Interface replacements in a nanobody against a helix-hairpin-helix protein

The target was a helix-hairpin-helix domain-containing protein from Paraglaciecola.

Target sequence: MMNKYTVAFLFSLSSLLFLPSFLHAAPVKNEASQVKTVKVNINTAHLEELILLPGIGAKKAQSIIEYRTKNGKFKSLNELTEVKGIGSKMLQKLEGRIKLN

Starting nanobody, numbered sequentially rather than by an antibody scheme: QVQLQESGGGLVQAGGSLRLSCAASGSTSPIYAAGWYRQAPGKQRELVAAIVDESTIIYANSVKGRFTISRDNAANTVYLQMNSLKPEDTAVYYCNVIYLTPGGGFLIYWGQGTQVTVSS

A model of the two together, with the target as the first chain:
């Protein structure tokens, strides 16, 4: 989902209604693609997505991947506390930023 | 609205260097995270490097020791210094930048891509 979402980027010149002399206008700056607010899917996220989570560095992100590889997809957010280094306080910081599906 | 301007791509001989820049404008929030990805013809897009918050950095194994991601928060710009370039580094390079939202999610913006071609 996250990797497949691209807002149509080509808006940089979209619907510009200029007089016929627009060739003398300043260049229009390119606009970047915009994606809606997203959460990290704990069951499908890659390492580079998992490290976005506060308190989740490379080691904990790898531990999340190892856990779900060995034990199957997380069935609840609370199951994250089964991952080494992730306790209830850290889970609270992650709520609002993660999803299962 | 956020706008990304990528620059620094081009043609370079093997063993050479390039520095990619990705400048973000139009946001009142600081960049939370950023990354560089690349896609060669006929291949899937792959992570090259990512930087999160103040200190978390990851690299693809194929570029470790040769590429360095960095950022200048005052300039809202993310860089990729690419040294010891190889023909297999030839690809379109895309930056992204990521912002935190008050609701707890993330906003992600992608650049248009810049071509890097490494000749033998």
């Amino acid at each position: 989902m996250m990797n497949k979402y691209t807002v149509a980027f080509l808006f940089s010149l979209s619907s510009l209604l200029f007089l016929p002399s627009f060739l003398h206008a300043a260049p229009v700056k390119n606009e970047a693609s915009q994606v809606k607010t997203v959460k990290v899917n704990i069951n499908t996220a890659h390492l580079e997505e998992l490290i976005l989570l506060p308190g989740i560095g490379a080691k904990k992100a790898q531990s999340i991947i190892e856990y779900r590889t060995k034990n199957g997809k997380f069935k609840s957010l609370n199951e994250l506390t089964e991952v080494k280094g992730i306790g209830s306080k850290m889970l609270q910081k992650l709520e609002g930023r993660i999803k299962l599906n | 609205q956020v706008q990304l301007q990528e620059s620094g791509g081009g043609l370079v001989q093997a063993g050479g260097s390039l520095r990619l820049s990705c400048a973000a404008s139009g946001s009142t929030s600081p960049i939370y995270a950023a990354g560089w990805y690349r896609q060669a013809p006929g291949k899937q897009r792959e992570l090259v490097a990512a930087i999160v918050d103040e200190s978390t950095i990851i690299y693809a194994n194929s570029v470790k020791g040769r590429f360095t991601i960095s950022r200048d928060n005052a300039a809202n710009t993310v860089y990729l210094q690419m040294n010891s370039l190889k023909p297999e580094d030839t690809a379109v390079y895309y930056c992204n930048v990521i912002y935190l939202t008050p609701g707890g999610g993330f906003l992600i913006y992608w650049g248009q891509g810049t071509q890097v071609t490494v000749s033998s």

All structures and changes in binding described here were predicted, and none was measured.

The mutant L100A/F106G scored below the starting design, the initial baseline. In CDR3, Phe106 had formed a backbone hydrogen bond with target Val38 and rested against target Val40, Leu52, Leu53 and Arg97, whereas Leu100 had only grazed that arginine. No reliable pose was obtained, plausibly because a largely hydrophobic site had lost the ring that filled it.

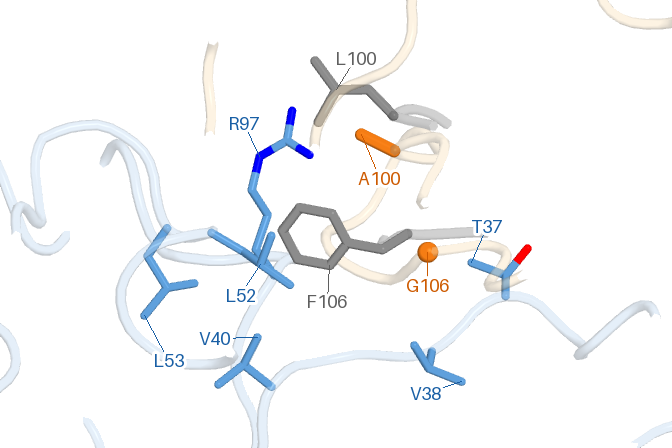
F106G and L100A laid onto the baseline pose near target Val38, Val40, Leu52, Leu53 and Arg97, with old side chains gray, new ones orange and target residues blue. Each close-up shows one of several predicted models, with close polar atoms joined by dashes; the description keeps to bonds found in a majority of the models.

Predicted affinity decreased with I98L/G105A. Residue 98 of CDR3 still met target Leu52, and Ala105 leaned on target Thr37, but Leu107 lost its contact with that threonine and Phe106 lost target Arg97. The added methyl group at 105 may have displaced its neighbours in the loop.

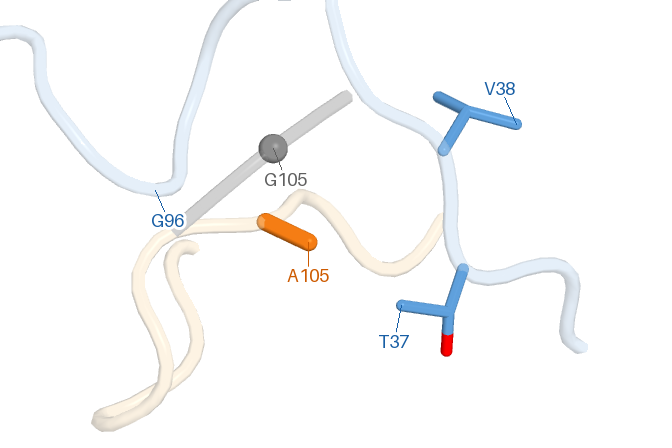
G105A beside target Thr37, Val38 and Gly96.

F106P/Y109F was far inferior by the score and could not be placed with confidence. Proline lacks both the aromatic ring and the backbone NH of Phe106, so it probably disturbed side-chain packing and the pairing with target Val38. Tyr109, previously against target Gln34, gave up only a hydroxyl.

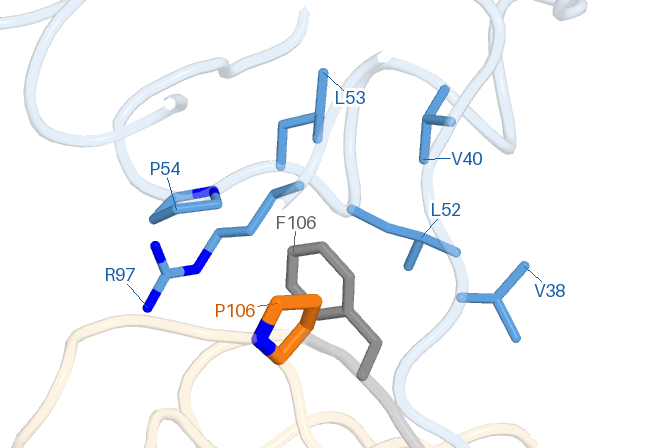
F106P among target Val38, Val40, Leu52, Leu53 and Arg97.

The mutant A33G/F106L underperformed in silico. Leu106 touched target Val38 and Leu52, but the backbone bond and the contacts with target Val40, Leu53 and Arg97 were gone, suggesting that leucine was too small for the site. In CDR1, residue 33 lost a marginal contact with target Leu52, while Thr56 of CDR2 gained one with target Gly57.

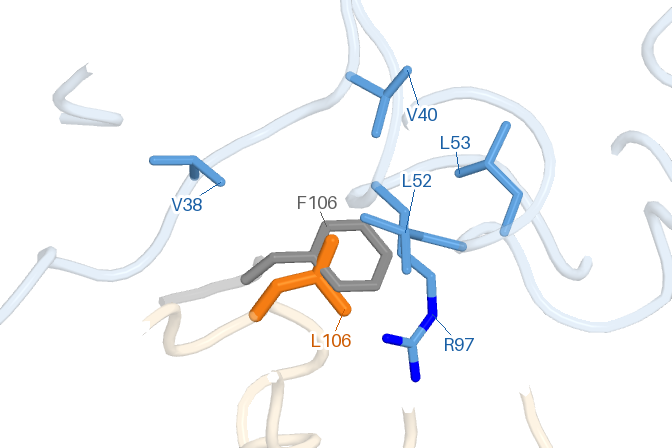
F106L with target Val38, Val40, Leu52, Leu53 and Arg97.

With F106Q/I108N, predicted affinity decreased sharply. Both original CDR3 residues had engaged target Val38, and no dependable pose remained. Polar amides were probably poor partners for this nonpolar surface, where they would shed water with little hydrogen bonding in return.

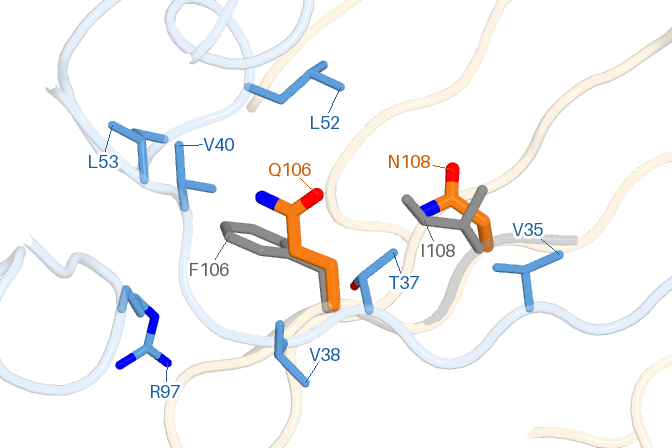
F106Q and I108N near target Val35, Val38, Val40 and Leu52.

Y32F/G104R scored about level with the baseline. Phe32 in CDR1 stayed against target Leu52 but, lacking a hydroxyl, lost the hydrogen bond to its backbone. Arg104 bonded to the backbone of target Glu95 and lay against target Arg97, bringing like charges together. As the pose moved, Phe106, Leu107 and Ile108 lost contact with target Arg97, Thr37 and Val38, respectively. Gains and losses may have cancelled.

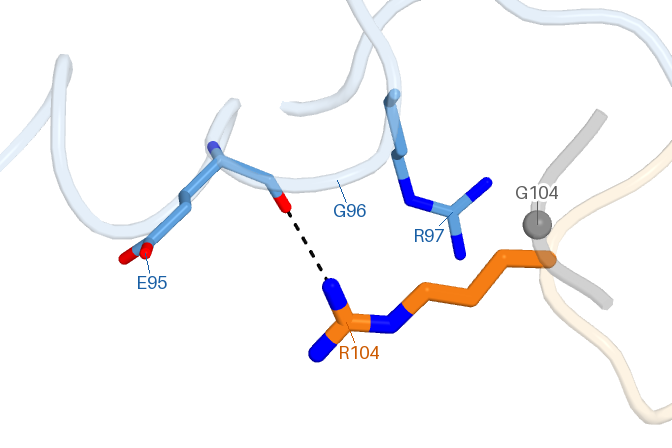
G104R beside target Glu95, Gly96 and Arg97.

F106M/I108T scored far below the baseline and left the binding mode uncertain. Methionine is hydrophobic but lacks a rigid, flat face, and threonine is smaller and more polar than the isoleucine that had met target Val38. Either replacement could have contributed.

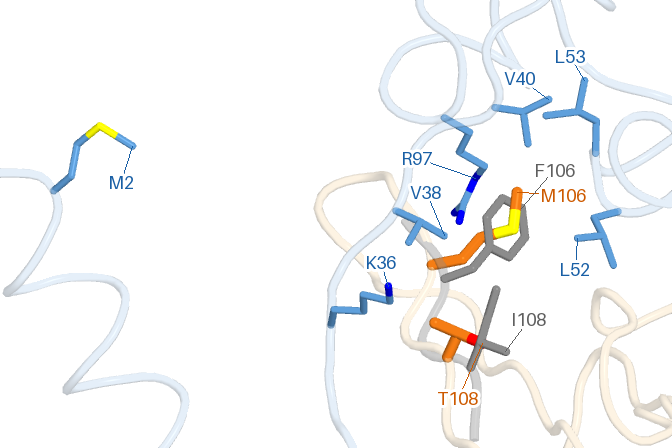
F106M and I108T near target Val38, Val40, Leu52 and Leu53.

The mutant G105L/I108R was inferior by the score, with no trustworthy pose. Gly105 had lain at the edge of contact with target Thr37, Val38, Gly96 and Arg97. Leucine may have crowded that space, and a charged arginine at 108 may have been ill suited to target Val38.

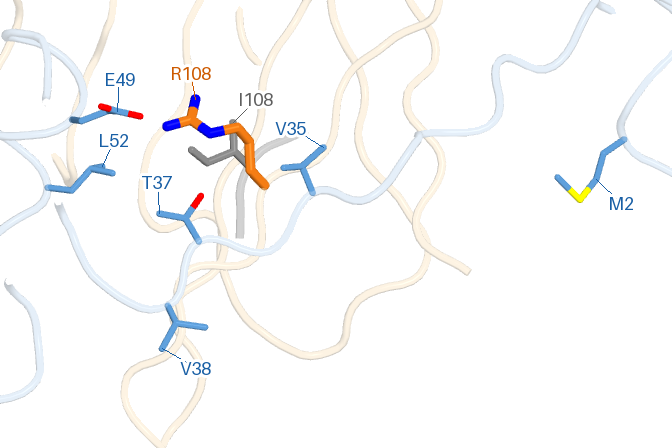
I108R near target Val35, Thr37, Val38 and Leu52.

With I58L/I108V, predicted affinity increased, and this mutant became the baseline. Leu58 in CDR2 kept the isoleucine's contacts with the helical target residues Leu47, Glu48 and Ile51. Val108 only brushed target Val35 and Val38, and framework Trp110 lost its backbone bond with target Ser33. These changes did not explain the gain, although in this design the backbone of Gly105 was hydrogen bonded to target Gly96 and Arg97.

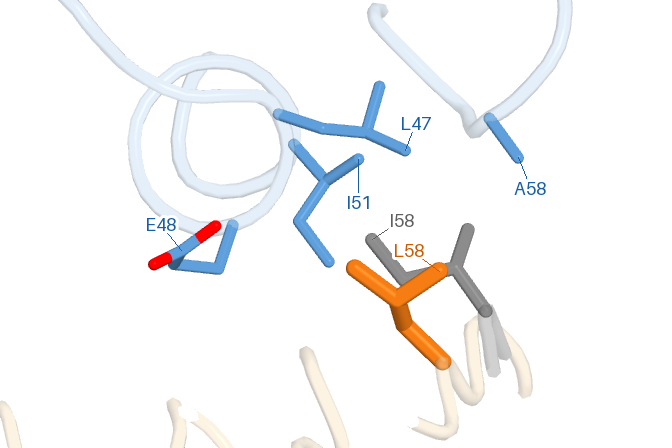
I58L beside target Leu47, Glu48 and Ile51.

I98V/G105S underperformed the new baseline in silico. Val98 retained target Leu52, but Ser105 lost both of the glycine's hydrogen bonds. The binder settled differently, with the Gly104 backbone now bonding to target Arg97. Even a small side chain at 105 seemed to hinder the loop's close approach.

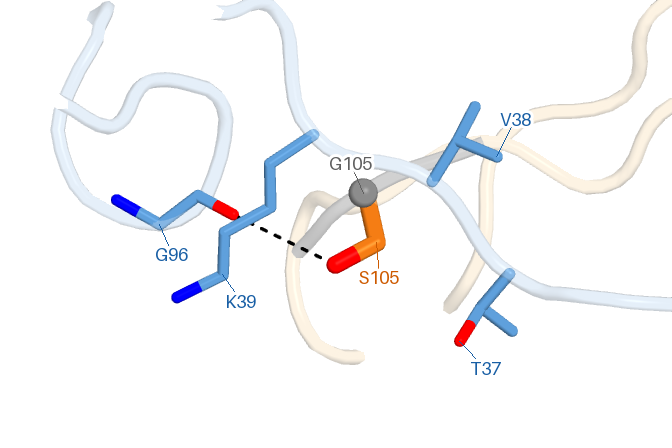
G105S near target Thr37, Val38, Lys39 and Gly96, with the old binder laid onto the new pose.

Y32W/T101P scored above the baseline and replaced it. In an altered pose, Trp32 preserved the hydrogen bond to the backbone of target Leu52, as an indole NH can, and rested on target Pro54 instead of that leucine. The Pro101 backbone bonded to target Arg97, which threonine had scarcely reached, and Leu100 gained contacts with target Pro54 and Arg97. The broader ring and a stiffer CDR3 could each have helped.

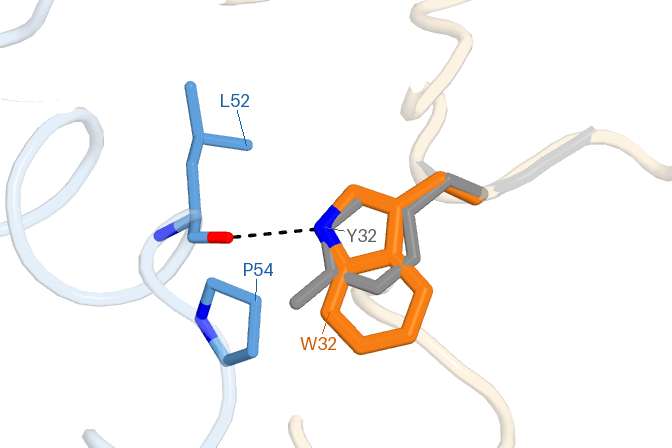
Y32W beside target Leu52 and Pro54, with the old binder laid onto the new pose.

The mutant A33G/I98V was superior by the score and was carried forward. Val98 still met target Leu52, Gly33 had no persistent contact, and framework Tyr37 lost target Leu23, so the contacts offered no clear reason. Each replacement had earlier appeared in a lower-scoring mutant, which suggested that the accompanying replacement or the background had mattered.

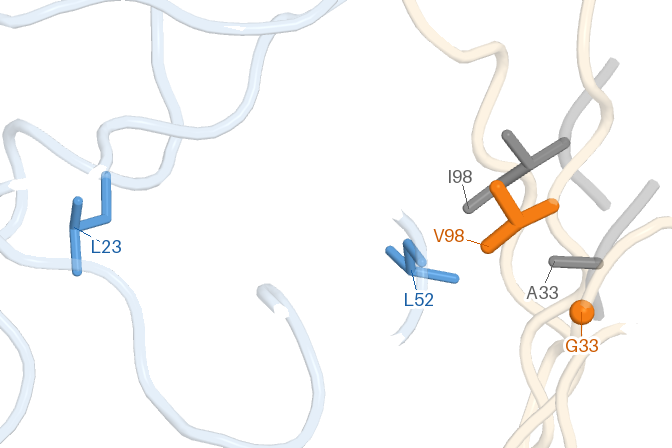
I98V and A33G with target Leu23 and Leu52.

L58E/L100M left predicted affinity essentially unchanged, and the baseline was retained. Glu58 kept target Leu47 but lost target Glu48 and Ile51, while Met100 reproduced the leucine's contacts with target Pro54 and Arg97. The lost packing at 58 was either unimportant or offset by the methionine.

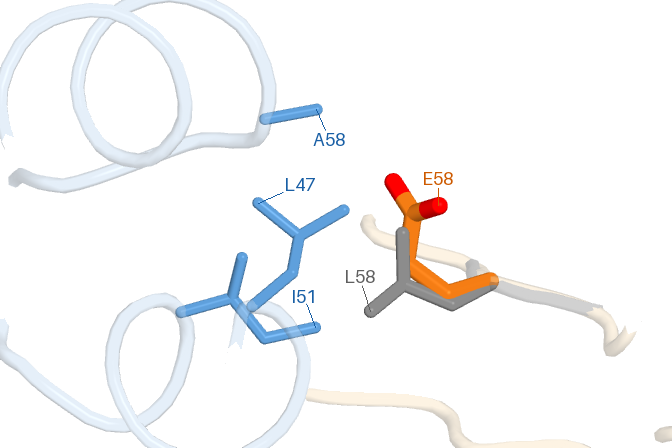
L58E near target Leu47, Ile51 and Ala58, with the old binder laid onto the new pose.

G104Y/G105D underperformed badly in silico. Tyr104 lay against target Gly96 and made a backbone bond to target Arg97, but Asp105 traded the glycine's bonds to those residues for contact with target Thr37. Pro101 also lost its bond to the arginine. New contacts from Leu4, Val108 and Tyr109 to target Ser33, Lys36 and Val35, respectively, apparently did not compensate.

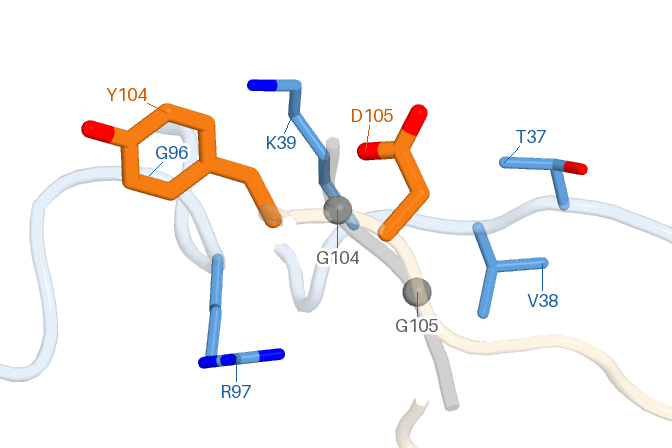
G105D and G104Y among target Thr37, Lys39, Gly96 and Arg97.

For L100I/G105F, predicted affinity decreased steeply. Ile100 maintained contact with target Pro54 and Arg97, whereas Phe105 lay on target Thr37 and Lys39 without the glycine's backbone bonds. The binder moved, and Val108 and Tyr109 gained contacts along target Val35, Lys36 and Val38. Added packing seemed a poor substitute for the close backbone fit at 105.

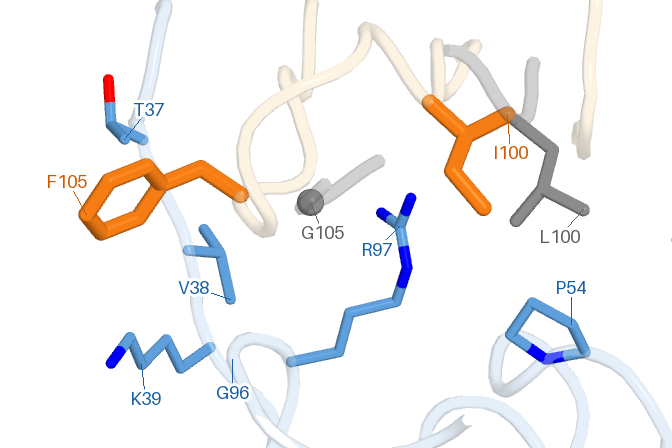
G105F and L100I with target Thr37, Lys39, Pro54, Gly96 and Arg97.

P101T/F106L scored below the baseline. Thr101 kept the backbone bond to target Arg97 and Leu106 the one to target Val38, but of the phenylalanine's four packing partners only target Leu52 remained. In the changed pose, Gly105 lost its bond with target Gly96, while Gly104 gained one to target Arg97. Incomplete filling of the phenylalanine's site was again a likely cause.

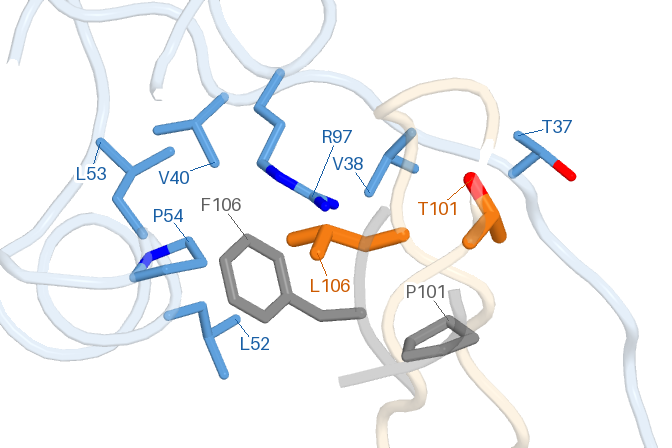
F106L and P101T near target Val38, Val40, Leu52, Leu53 and Arg97.

The mutant L100W/F106M was markedly inferior by the score. Trp100 still touched target Pro54 and Arg97, and Met106 held the backbone bond to target Val38, but its side chain packed only against target Leu52. The binder was repositioned, and Gly105 lost both hydrogen bonds. The missing ring at 106, extra bulk at 100, or both may have unseated the loop.

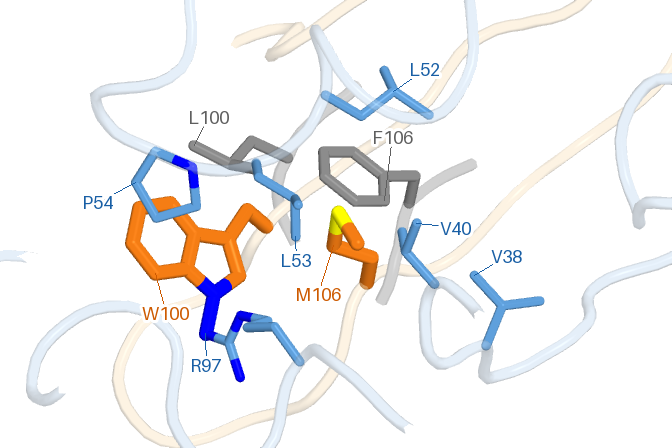
F106M and L100W among target Val38, Val40, Leu52, Pro54 and Arg97.

P102W/G104Y scored far below the baseline. Pro102 had skimmed target Arg97, and Trp102 found no stable partner. Tyr104 pressed against target Thr37, Lys39 and Gly96, where glycine had made little contact, and framework Gln112 reached target Asn30 in a displaced pose. These contacts did not account for the drop, but removing a proline and a glycine may have disfavoured the turn of CDR3.

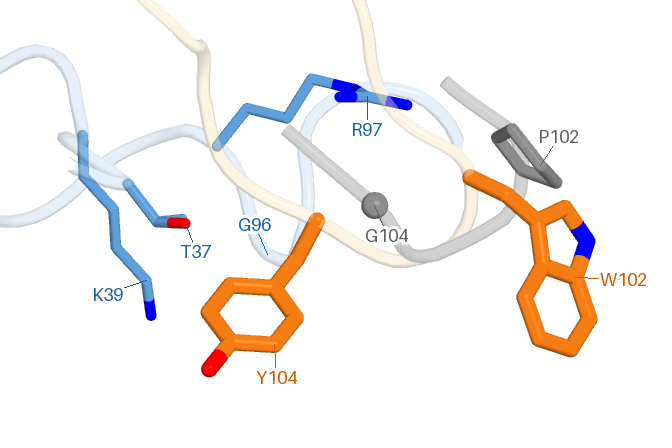
G104Y and P102W near target Thr37, Lys39, Gly96 and Arg97.

The best design overall carried Y32W/A33G/I58L/I98V/T101P/I108V. It scored far above the starting nanobody, and its interface was predicted with confidence.

Final sequence: QVQLQESGGGLVQAGGSLRLSCAASGSTSPIWGAGWYRQAPGKQRELVAAIVDESTILYANSVKGRFTISRDNAANTVYLQMNSLKPEDTAVYYCNVVYLPPGGGFLVYWGQGTQVTVSS

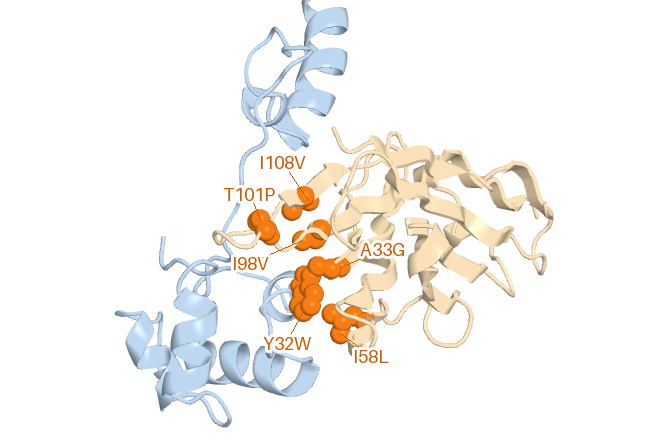
The whole final complex, with the target pale blue, the binder pale orange and the side chains that differ from the start as orange spheres.

Against this target, the predictions favored a binder that covered the hydrophobic surface around target Leu52 and brought its CDR3 backbone against target Val38, Gly96 and Arg97. The clearest preferences were for phenylalanine at 106, spanning target Val40, Leu52, Leu53 and Arg97, and for glycine at 105. Every mutant that altered either position scored lower, although each also carried a second replacement.

Around that core, the favored combination had an aromatic hydrogen-bond donor at 32, with tryptophan reaching target Pro54, a medium-sized nonpolar residue at 100 and proline at 101. Valine sufficed at 98 and 108, as did glycine at 33. Binder Val52, Thr56 and Leu58 covered the target helix around Ile51, with position 58 appearing comparatively tolerant. The predictions argued against aliphatic or polar substitutes at 106, side chains at 105 and, less directly, polar or charged residues at 108 and bulky aromatics at 102 and 104.